# Fitting a helical minibinder to a phage tail tube protein

The site on this tail tube protein, from an unclassified Caudoviricetes phage, poses a problem of mixed chemistry. Its strands present aromatic and aliphatic side chains, while the adjoining loops carry lysines and polar backbone. A binder must cover the first without leaving the second short of partners. All structures and outcomes here were computed, so they forecast binding and do not measure it.

Target sequence: MAQQRIDINSAGIYQPDSGLTYSFESTYTSDSTRTQDGVGHFTPMFTVEQLGYTATGIPVAEATKILRQIIKGKSFTLHYYSLYYGAWRDDTFYVGKGECEIGTLEDGGETLSSLKFNMTGVNPI

Starting binder, 93 residues: ESLFERIRRIMEEKLSRDELDEFLDLAFEIFEEALADGDEGRALQYMYQFAAAARIFVAELQEAILAYLERATEEEAREFIREFLRYLRRLRQ

Predicted starting complex, target first:
């Protein structure tokens, strides 16, 4: 049976409260004057998966492990359930600027009230 | 070899004329948005969008972009975006 817990870069992480939220982000270029100047060009559209992580009451040590993987602005490998593919799989994701929200320190600095971030796929479906 | 040089070579070797036109139109839109955004901290994000667009056409293009991004700084990514957009603008003249 394949790994059924969410991993980042093949390392187990603190699991989110209710799994990952799932959505799609589609990108296509709007018409440009050059693209439409009578030649009939098509500008292809592509779609990537977007996944949302939320954990409340997460131990600071666990949040630190996650942040060290996602906050550098670089991509990482995520092990996740893809609703589009209907299976657990690995793929490459990144966290965009402003897409990570960090709560407050509690319990003498041992617990973070929340960690929330959105991951955007690098590989179109 | 620079990322720009590697991408041009792969485009020449692997893309048909129609595929090239489509890829370059996508790249133009992505990079025009990057410059219009003005947020210096988002260059890597736009490069990941560029990598996604490249994968639609040729995996080797995406591989080259992702390999570059493993070590690129935000500033290096922004300079690449400016260089590639200048190339695209020259093609449209």
């Amino acid at each position: 049976m394949a790994q059924q817990r969410i991993d980042i870069n093949s390392a187990g992480i603190y699991q989110p409260d209710s799994g990952l939220t799932y959505s799609f982000e589609s990108t296509y270029t709007s018409d440009s004057t050059r693209t439409q100047d009578g030649v009939g060009h098509f500008t292809p559209m592509f779609t990537v998966e977007q996944l949302g992580y939320t954990a409340t009451g997460i131990p600071v040590a666990e949040a630190t492990k996650i942040l060290r993987q996602i906050i550098k602005g670089k991509s990482f490998t995520l092990h996740y359930y893809s609703l589009y593919y209907g299976a657990w799989r690995d793929d490459t994701f990144y966290v965009g600027k402003g897409e990570c929200e960090i709560g407050t320190l509690e319990d003498g600095g041992e617990t973070l009230s929340s960690l929330k971030f959105n991951m955007t796929g690098v590989n179109p479906i | 070899e620079s990322l720009f040089e590697r991408i041009r070579r792969i485009m020449e070797e692997k893309l048909s004329r129609d595929e090239l036109d489509e890829f370059l139109d996508l790249a133009f839109e992505i990079f025009e948005e990057a410059l219009a955004d003005g947020d210096e901290g988002r260059a890597l994000q736009y490069m990941y969008q560029f990598a996604a667009a490249a994968r639609i056409f040729v995996a080797e293009l995406q591989e080259a972009i992702l390999a570059y991004l493993e070590r690129a700084t935000e500033e290096e990514a922004r300079e690449f975006i400016r260089e590639f957009l200048r190339y695209l603008r020259r093609l449209r003249q």

Each step applied one or more swaps to the best design so far and was compared with it.

## The face of helix 3

The first step changed the binder's Asp21 to Thr, Tyr48 to Ala and Ala52 to Val. Asp21 had no steady contact, and Ala52 rested on target Phe46. Tyr48 lay against target Lys74, Ser75, Tyr94 and Val122, hydrogen-bonding to the Ser75 backbone. The variant ranked far worse and could not be placed with confidence. Losing the ring or crowding position 52 could each explain this.

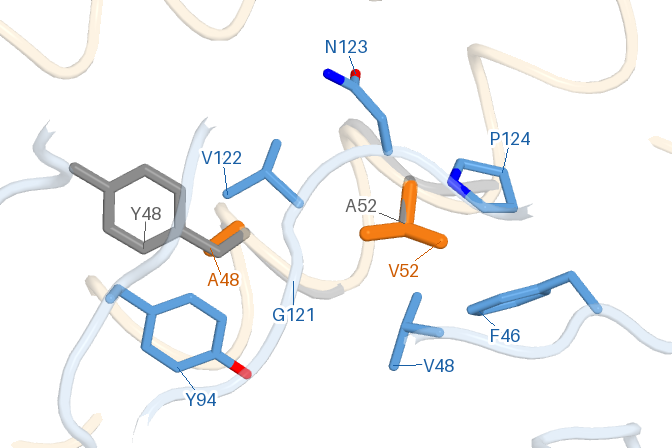
Tyr48 to Ala and Ala52 to Val, laid onto the earlier pose near target Phe46, Tyr94 and Val122, with old side chains gray, new ones orange and target residues blue. Throughout, dashed lines are the polar contacts of just the one model drawn; the text counts only contacts that most of the models share.

Next came Ala52 to Tyr, Arg55 to Leu and Arg71 to Glu. The old residues touched target Phe46, Pro124 and, faintly, Lys74, respectively. The modelled interaction became far weaker, with no dependable binding geometry. Tyrosine may have been too large, although its effect was not separated from the others.

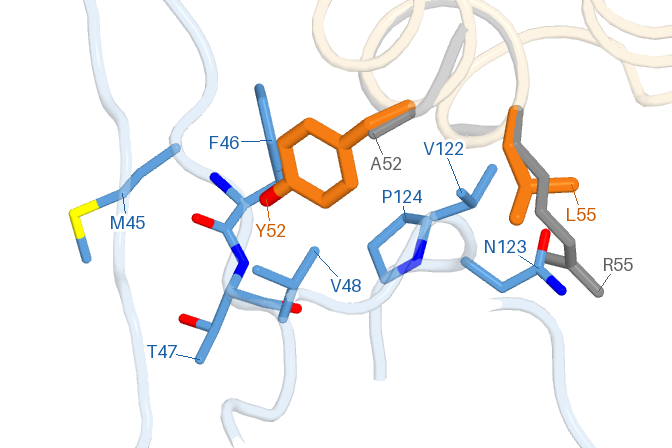
Ala52 to Tyr and Arg55 to Leu, overlaid on the earlier pose beside target Phe46 and Pro124.

The swaps Leu26 to Met, Asp39 to Phe and Ile56 to Asn reached across the site. Both aliphatic residues had contacted target Phe46, Ile56 also met Pro124, and Asp39 formed a salt bridge with Lys97. This design scored far below the start, and its position was uncertain. Removing a charge pair while making a hydrophobic contact polar was plausibly costly.

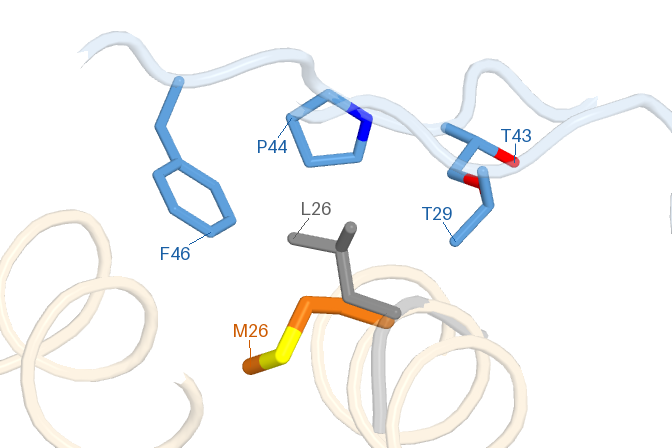
Leu26 to Met, placed in the earlier pose near target Thr29 and Phe46.

Changing Tyr48 to Phe alone removed the hydroxyl from the ring beside target Ser75. The ranking was essentially unchanged, and the starting design was retained. Phenylalanine kept all four packing partners but lost the hydrogen bond, suggesting that the hydroxyl contributed little.

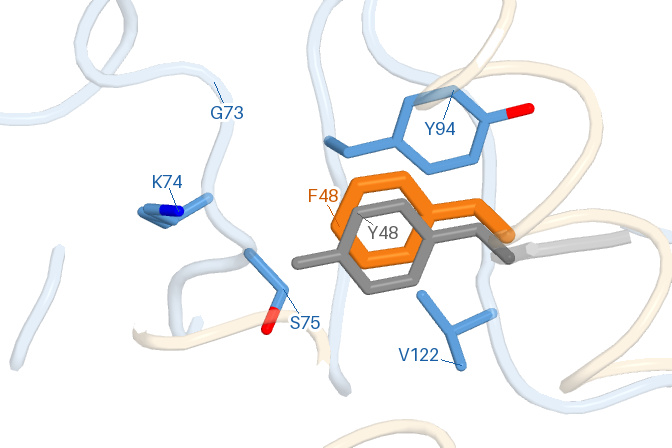
Tyr48 to Phe among target Lys74, Ser75, Tyr94 and Val122.

Tyr48 to Phe was then combined with Glu22 to Arg and Leu66 to Met. Glu22 had no lasting partner, while Leu66 leaned on target Val122. The variant was predicted to bind more tightly, and all three swaps were carried forward. Arg22 reached target Pro44, Met66 kept Val122, and Phe48 lost it. Binder Ala52 also gained Pro124. Since Phe48 alone had been neutral, the benefit probably involved the other swaps.

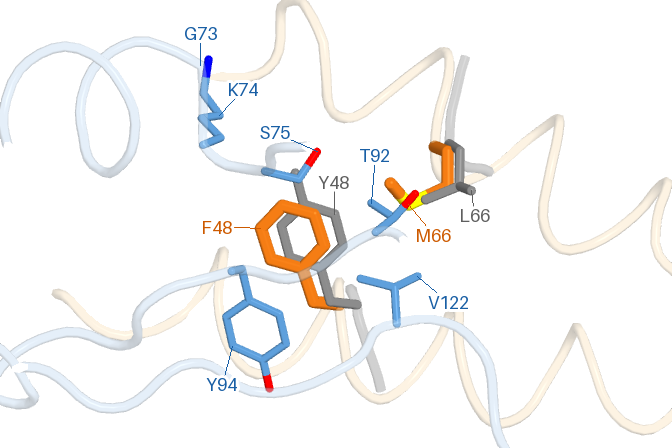
Tyr48 to Phe and Leu66 to Met near target Lys74, Tyr94 and Val122.

## Around target Phe46 and Pro124

The following step made three swaps: Gly41 to Trp, Gln49 to Ile and Arg55 to His. Gly41 had grazed target Lys97, Gln49 had brushed Phe46 and Tyr94, and Arg55 had lain on Pro124. It ranked far worse, yielding no trustworthy complex. Tryptophan might have strained the binder's loop, but either helix swap could also have been responsible.

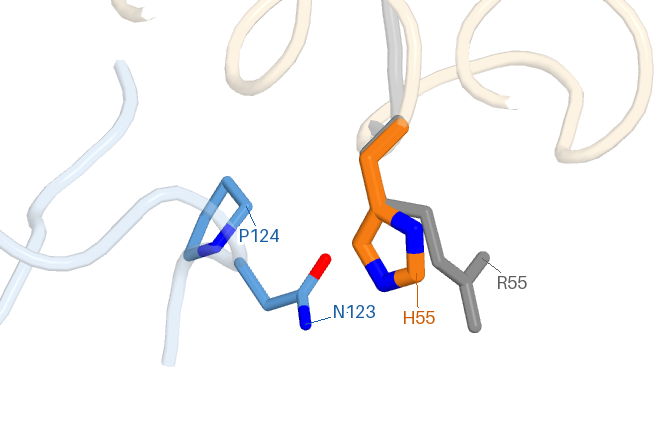
Arg55 to His, superimposed on the earlier pose beside target Asn123 and Pro124.

Gln49 to Glu, Arg55 to Glu and Gln62 to Lys altered charges in the same region. Besides the contacts of Gln49 and Arg55, this involved Gln62, which hydrogen-bonded to target Asn123 and the Val122 backbone. Predicted binding was much weaker, and no clear pose emerged. New charges near nonpolar surface may have been costly to desolvate.

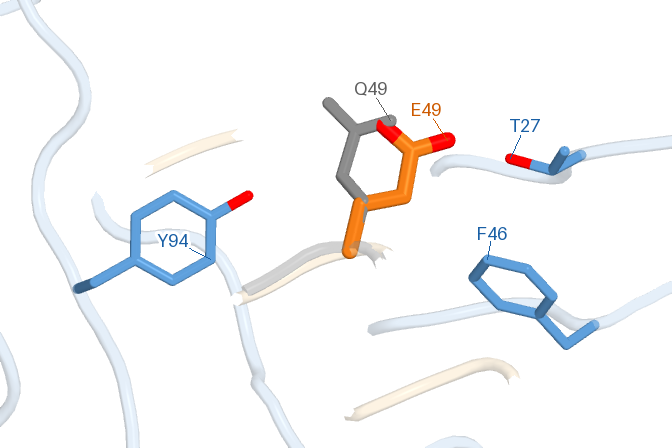
Gln49 to Glu in the earlier pose, with target Thr27, Phe46 and Tyr94.

Another step changed Leu26 to Ile, Ala51 to Glu and Arg55 to Pro. Leu26 had sat against target Thr29 and Phe46, Ala51 just reached Val122, and Arg55 covered Pro124. The result scored far below the best design so far and lacked a reliable placement. Proline, having no backbone NH, may have disrupted helix 3.

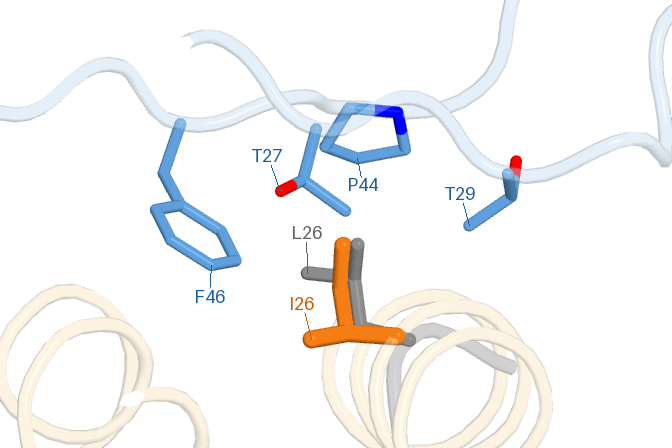
Leu26 to Ile, laid onto the earlier pose near target Thr29 and Phe46.

Leu26 to Tyr came with Ala53 to Gly and Glu70 to Met. Leu26 and Ala53 both touched target Phe46, whereas Glu70 only skimmed Lys74. The modelled interaction weakened greatly, leaving the arrangement unresolved. Glycine removes a packing methyl and tends to destabilize helices, though tyrosine's bulk was an equally possible cause.

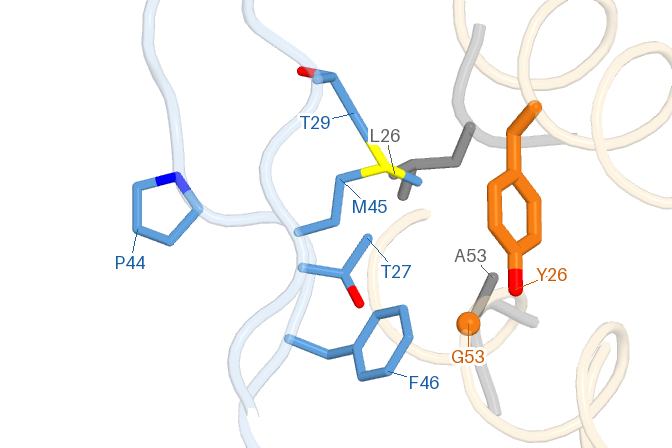
Leu26 to Tyr and Ala53 to Gly beside target Met45 and Phe46.

A single swap, Ala53 to Leu, enlarged the small side chain resting on target Phe46. It ranked better and became the best design so far. Leu53 touched both Met45 and Phe46, and binder Leu26 and Ile30 also gained Met45. Leu26 gave up Phe46, and Arg22 lost Pro44. Leucine apparently filled spare room and shifted the packing toward the target's hydrophobic methionine.

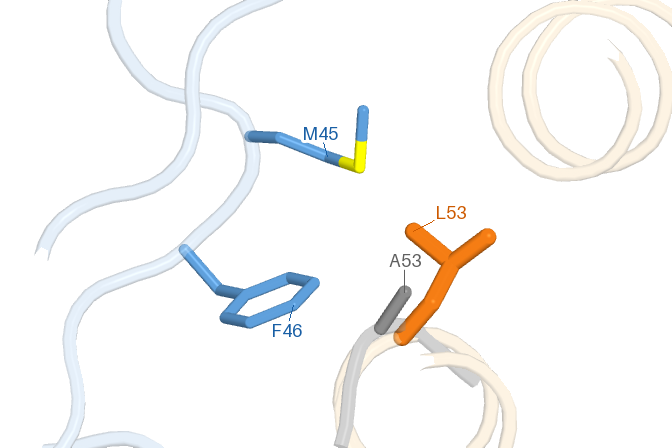
Ala53 to Leu against target Met45 and Phe46.

## The polar margins and the central strands

Glu29 to Tyr, Ala52 to Ser and Ile65 to Val were tried together. Binder Glu29 had contacted target Thr29 and hydrogen-bonded to Ser30, but lay near the like-charged Asp31. Ala52 touched Phe46 and Pro124, and Ile65 had no consistent partner. The variant ranked about level and was not adopted. Tyr29 met Thr29 and Met45 and bonded to the Tyr28 backbone, while Ser52 added a bond to the Val122 backbone. Binder Arg42 and Gln45 lost their contacts with Lys97, perhaps offsetting those gains.

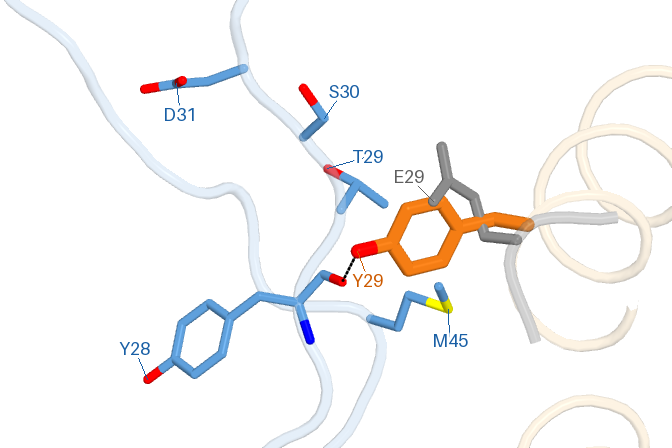
Glu29 to Tyr near target Tyr28, Thr29, Asp31 and Met45.

Gln45 to Glu placed a charge on a residue that hydrogen-bonded to the backbone of target Lys97. Predicted binding hardly moved, so glutamine stayed. Glu45 retained the bond and lay against Gly96 and Lys97, but formed no salt bridge, which may explain the lack of benefit.

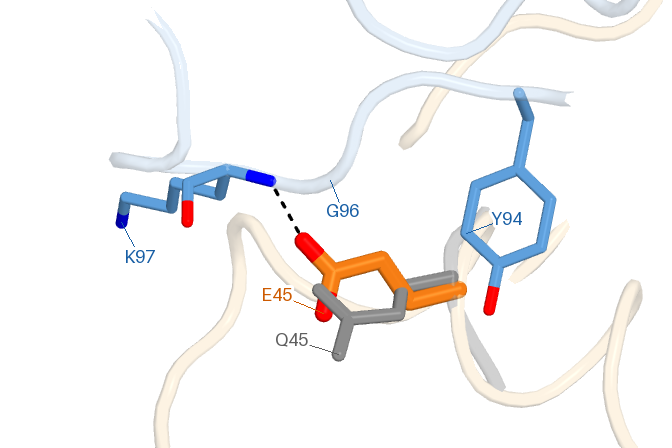
Gln45 to Glu beside target Gly96 and Lys97.

Gln49 to Met replaced a side chain that by now rested on target Phe46. The design ranked far worse and could not be positioned convincingly. The old contacts did not explain so large an effect. With isoleucine and glutamate also appearing in much weaker predictions, the position may have required glutamine's shape and neutral amide.

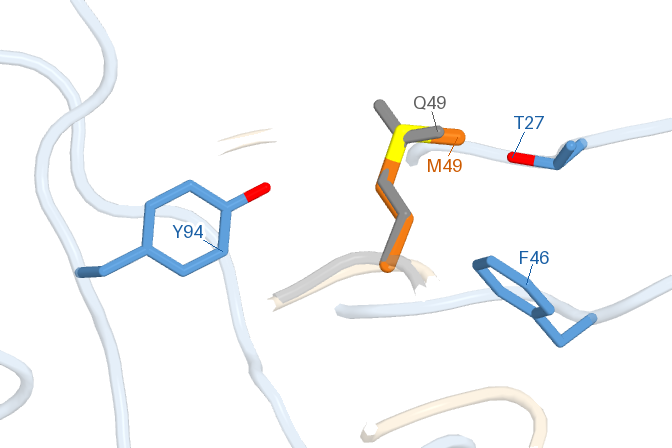
Gln49 to Met, overlaid on the earlier pose near target Phe46 and Tyr94.

Ala52 to Trp put the largest side chain where a methyl had met target Phe46 and Pro124. It scored far below the best design so far, without a credible pose. The helix probably lay too close to the target here to admit bulk, consistent with the valine and tyrosine variants and the tolerance of serine.

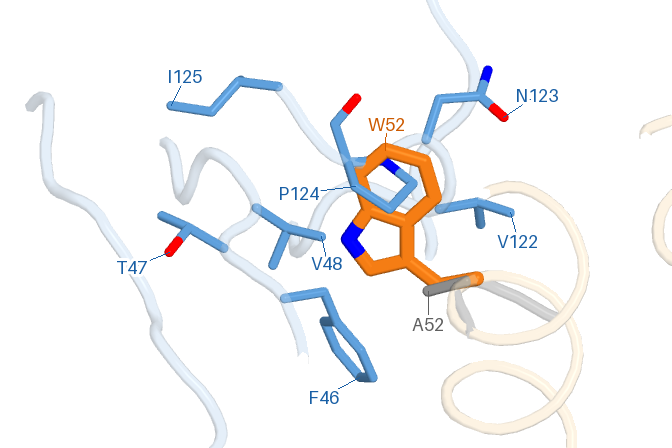
Ala52 to Trp, set into the earlier pose among target Phe46, Val122 and Pro124.

## From the Thr29 loop to the lysine loops

Glu29 to Tyr and Ala52 to Ser returned, now with Leu69 to Ile. Glu29 still faced the target's Thr29 loop, Ala52 met Phe46 and Pro124, and Leu69 made only glancing contact with Lys74. The modelled interaction grew stronger, and all three swaps were kept. Tyr29 lay on Thr29 and Met45, removing a negative charge near Asp31, although binder Leu53 lost Met45. Ser52 again bonded to the Val122 backbone, and Ile69 settled against Lys74. The contrast with the earlier trio suggested that Ile69 helped or Val65 had hindered, but neither was tested alone.

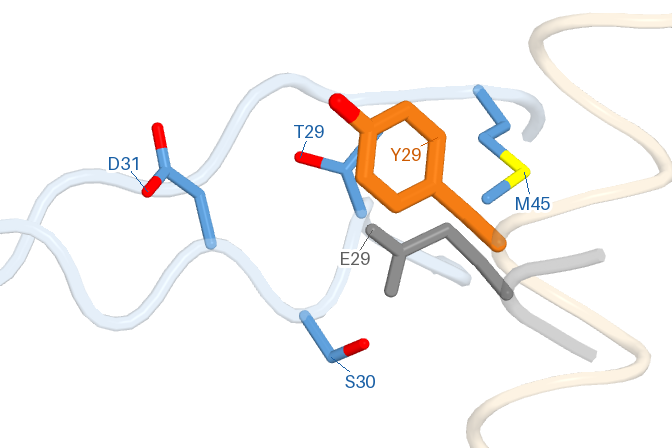
Glu29 to Tyr with target Thr29, Ser30, Asp31 and Met45.

Glu40 to Pro, Leu44 to Met and Ala72 to Ser followed. Glu40 had no regular contact, Leu44 leaned on target Lys74, and Ala72 hydrogen-bonded to it through the binder's backbone. The ranking stayed much the same, and the swaps were dropped. Both Lys74 contacts persisted, and binder Glu70 gained Gly73. A backbone bond depends little on the side chain, and methionine probably packed much as leucine had.

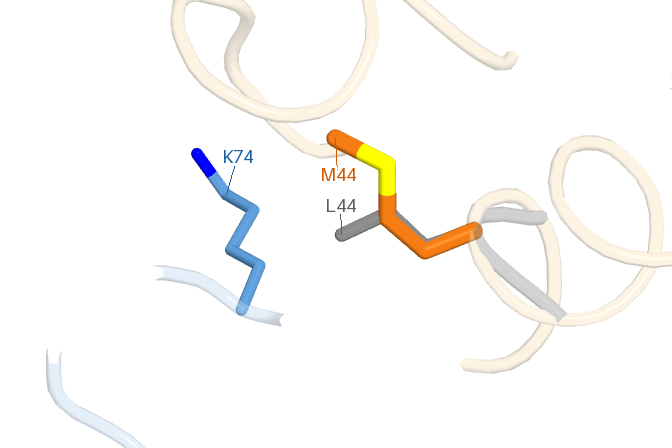
Leu44 to Met beside target Lys74.

Glu40 to Pro was also combined with Gln45 to Glu and Leu91 to Ala. Of the old residues, only Gln45 had a steady contact, its bond to the target's Lys97 backbone. This variant scored on a par with the best design so far and was set aside. Glu45 exchanged that bond for contact with Gly96, apparently an even trade, while Pro40 and Ala91 found no partners.

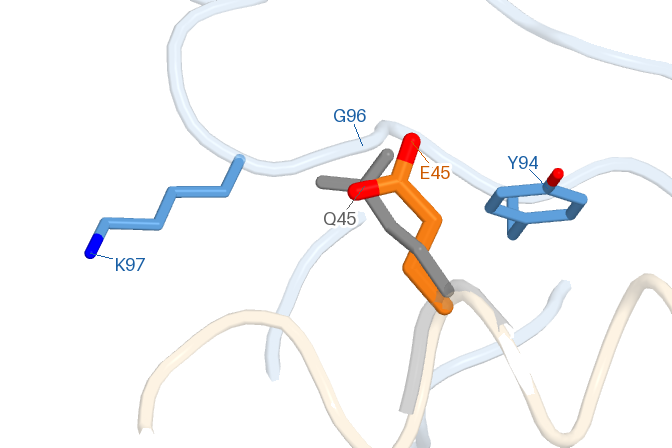
Gln45 to Glu near target Tyr94, Gly96 and Lys97.

## What the target asks of a binder

The best design overall carried Arg22, Tyr29, Phe48, Ser52, Leu53, Met66 and Ile69. It ranked far better than the start, with a confidently predicted interface.

Final binder: ESLFERIRRIMEEKLSRDELDRFLDLAFYIFEEALADGDEGRALQYMFQFASLARIFVAELQEAIMAYIERATEEEAREFIREFLRYLRRLRQ

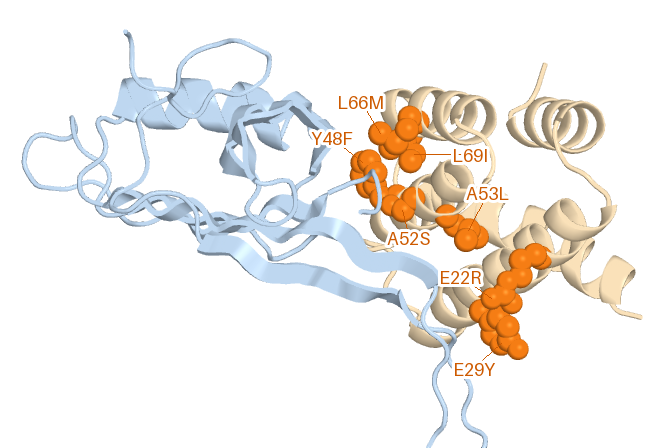
The whole final complex, with the target pale blue, the binder pale orange and side chains that differ from the start as orange spheres.

The predictions favored a close hydrophobic fit around target Phe46 and Pro124. On the binder, this meant glutamine at 49, a small residue at 52, leucine at 53 and isoleucine at 56. An aromatic ring at 48 spanned the target's Lys74, Tyr94 and Val122 and needed no hydroxyl. Binder Leu26, Tyr29 and Ile30 covered target Met45, Met66 met Val122, and Leu44 and Ile69 packed against Lys74.

At the margins, the favored design kept binder Asp39 paired with target Lys97, Gln62 bonded to Asn123, and backbone hydrogen bonds to Lys74. Every variant lacking binder Arg55 or Leu26 ranked far worse, though neither was swapped alone. The predictions argued most directly against bulk at binder position 52 and methionine at 49, and more tentatively against proline or glycine within helix 3.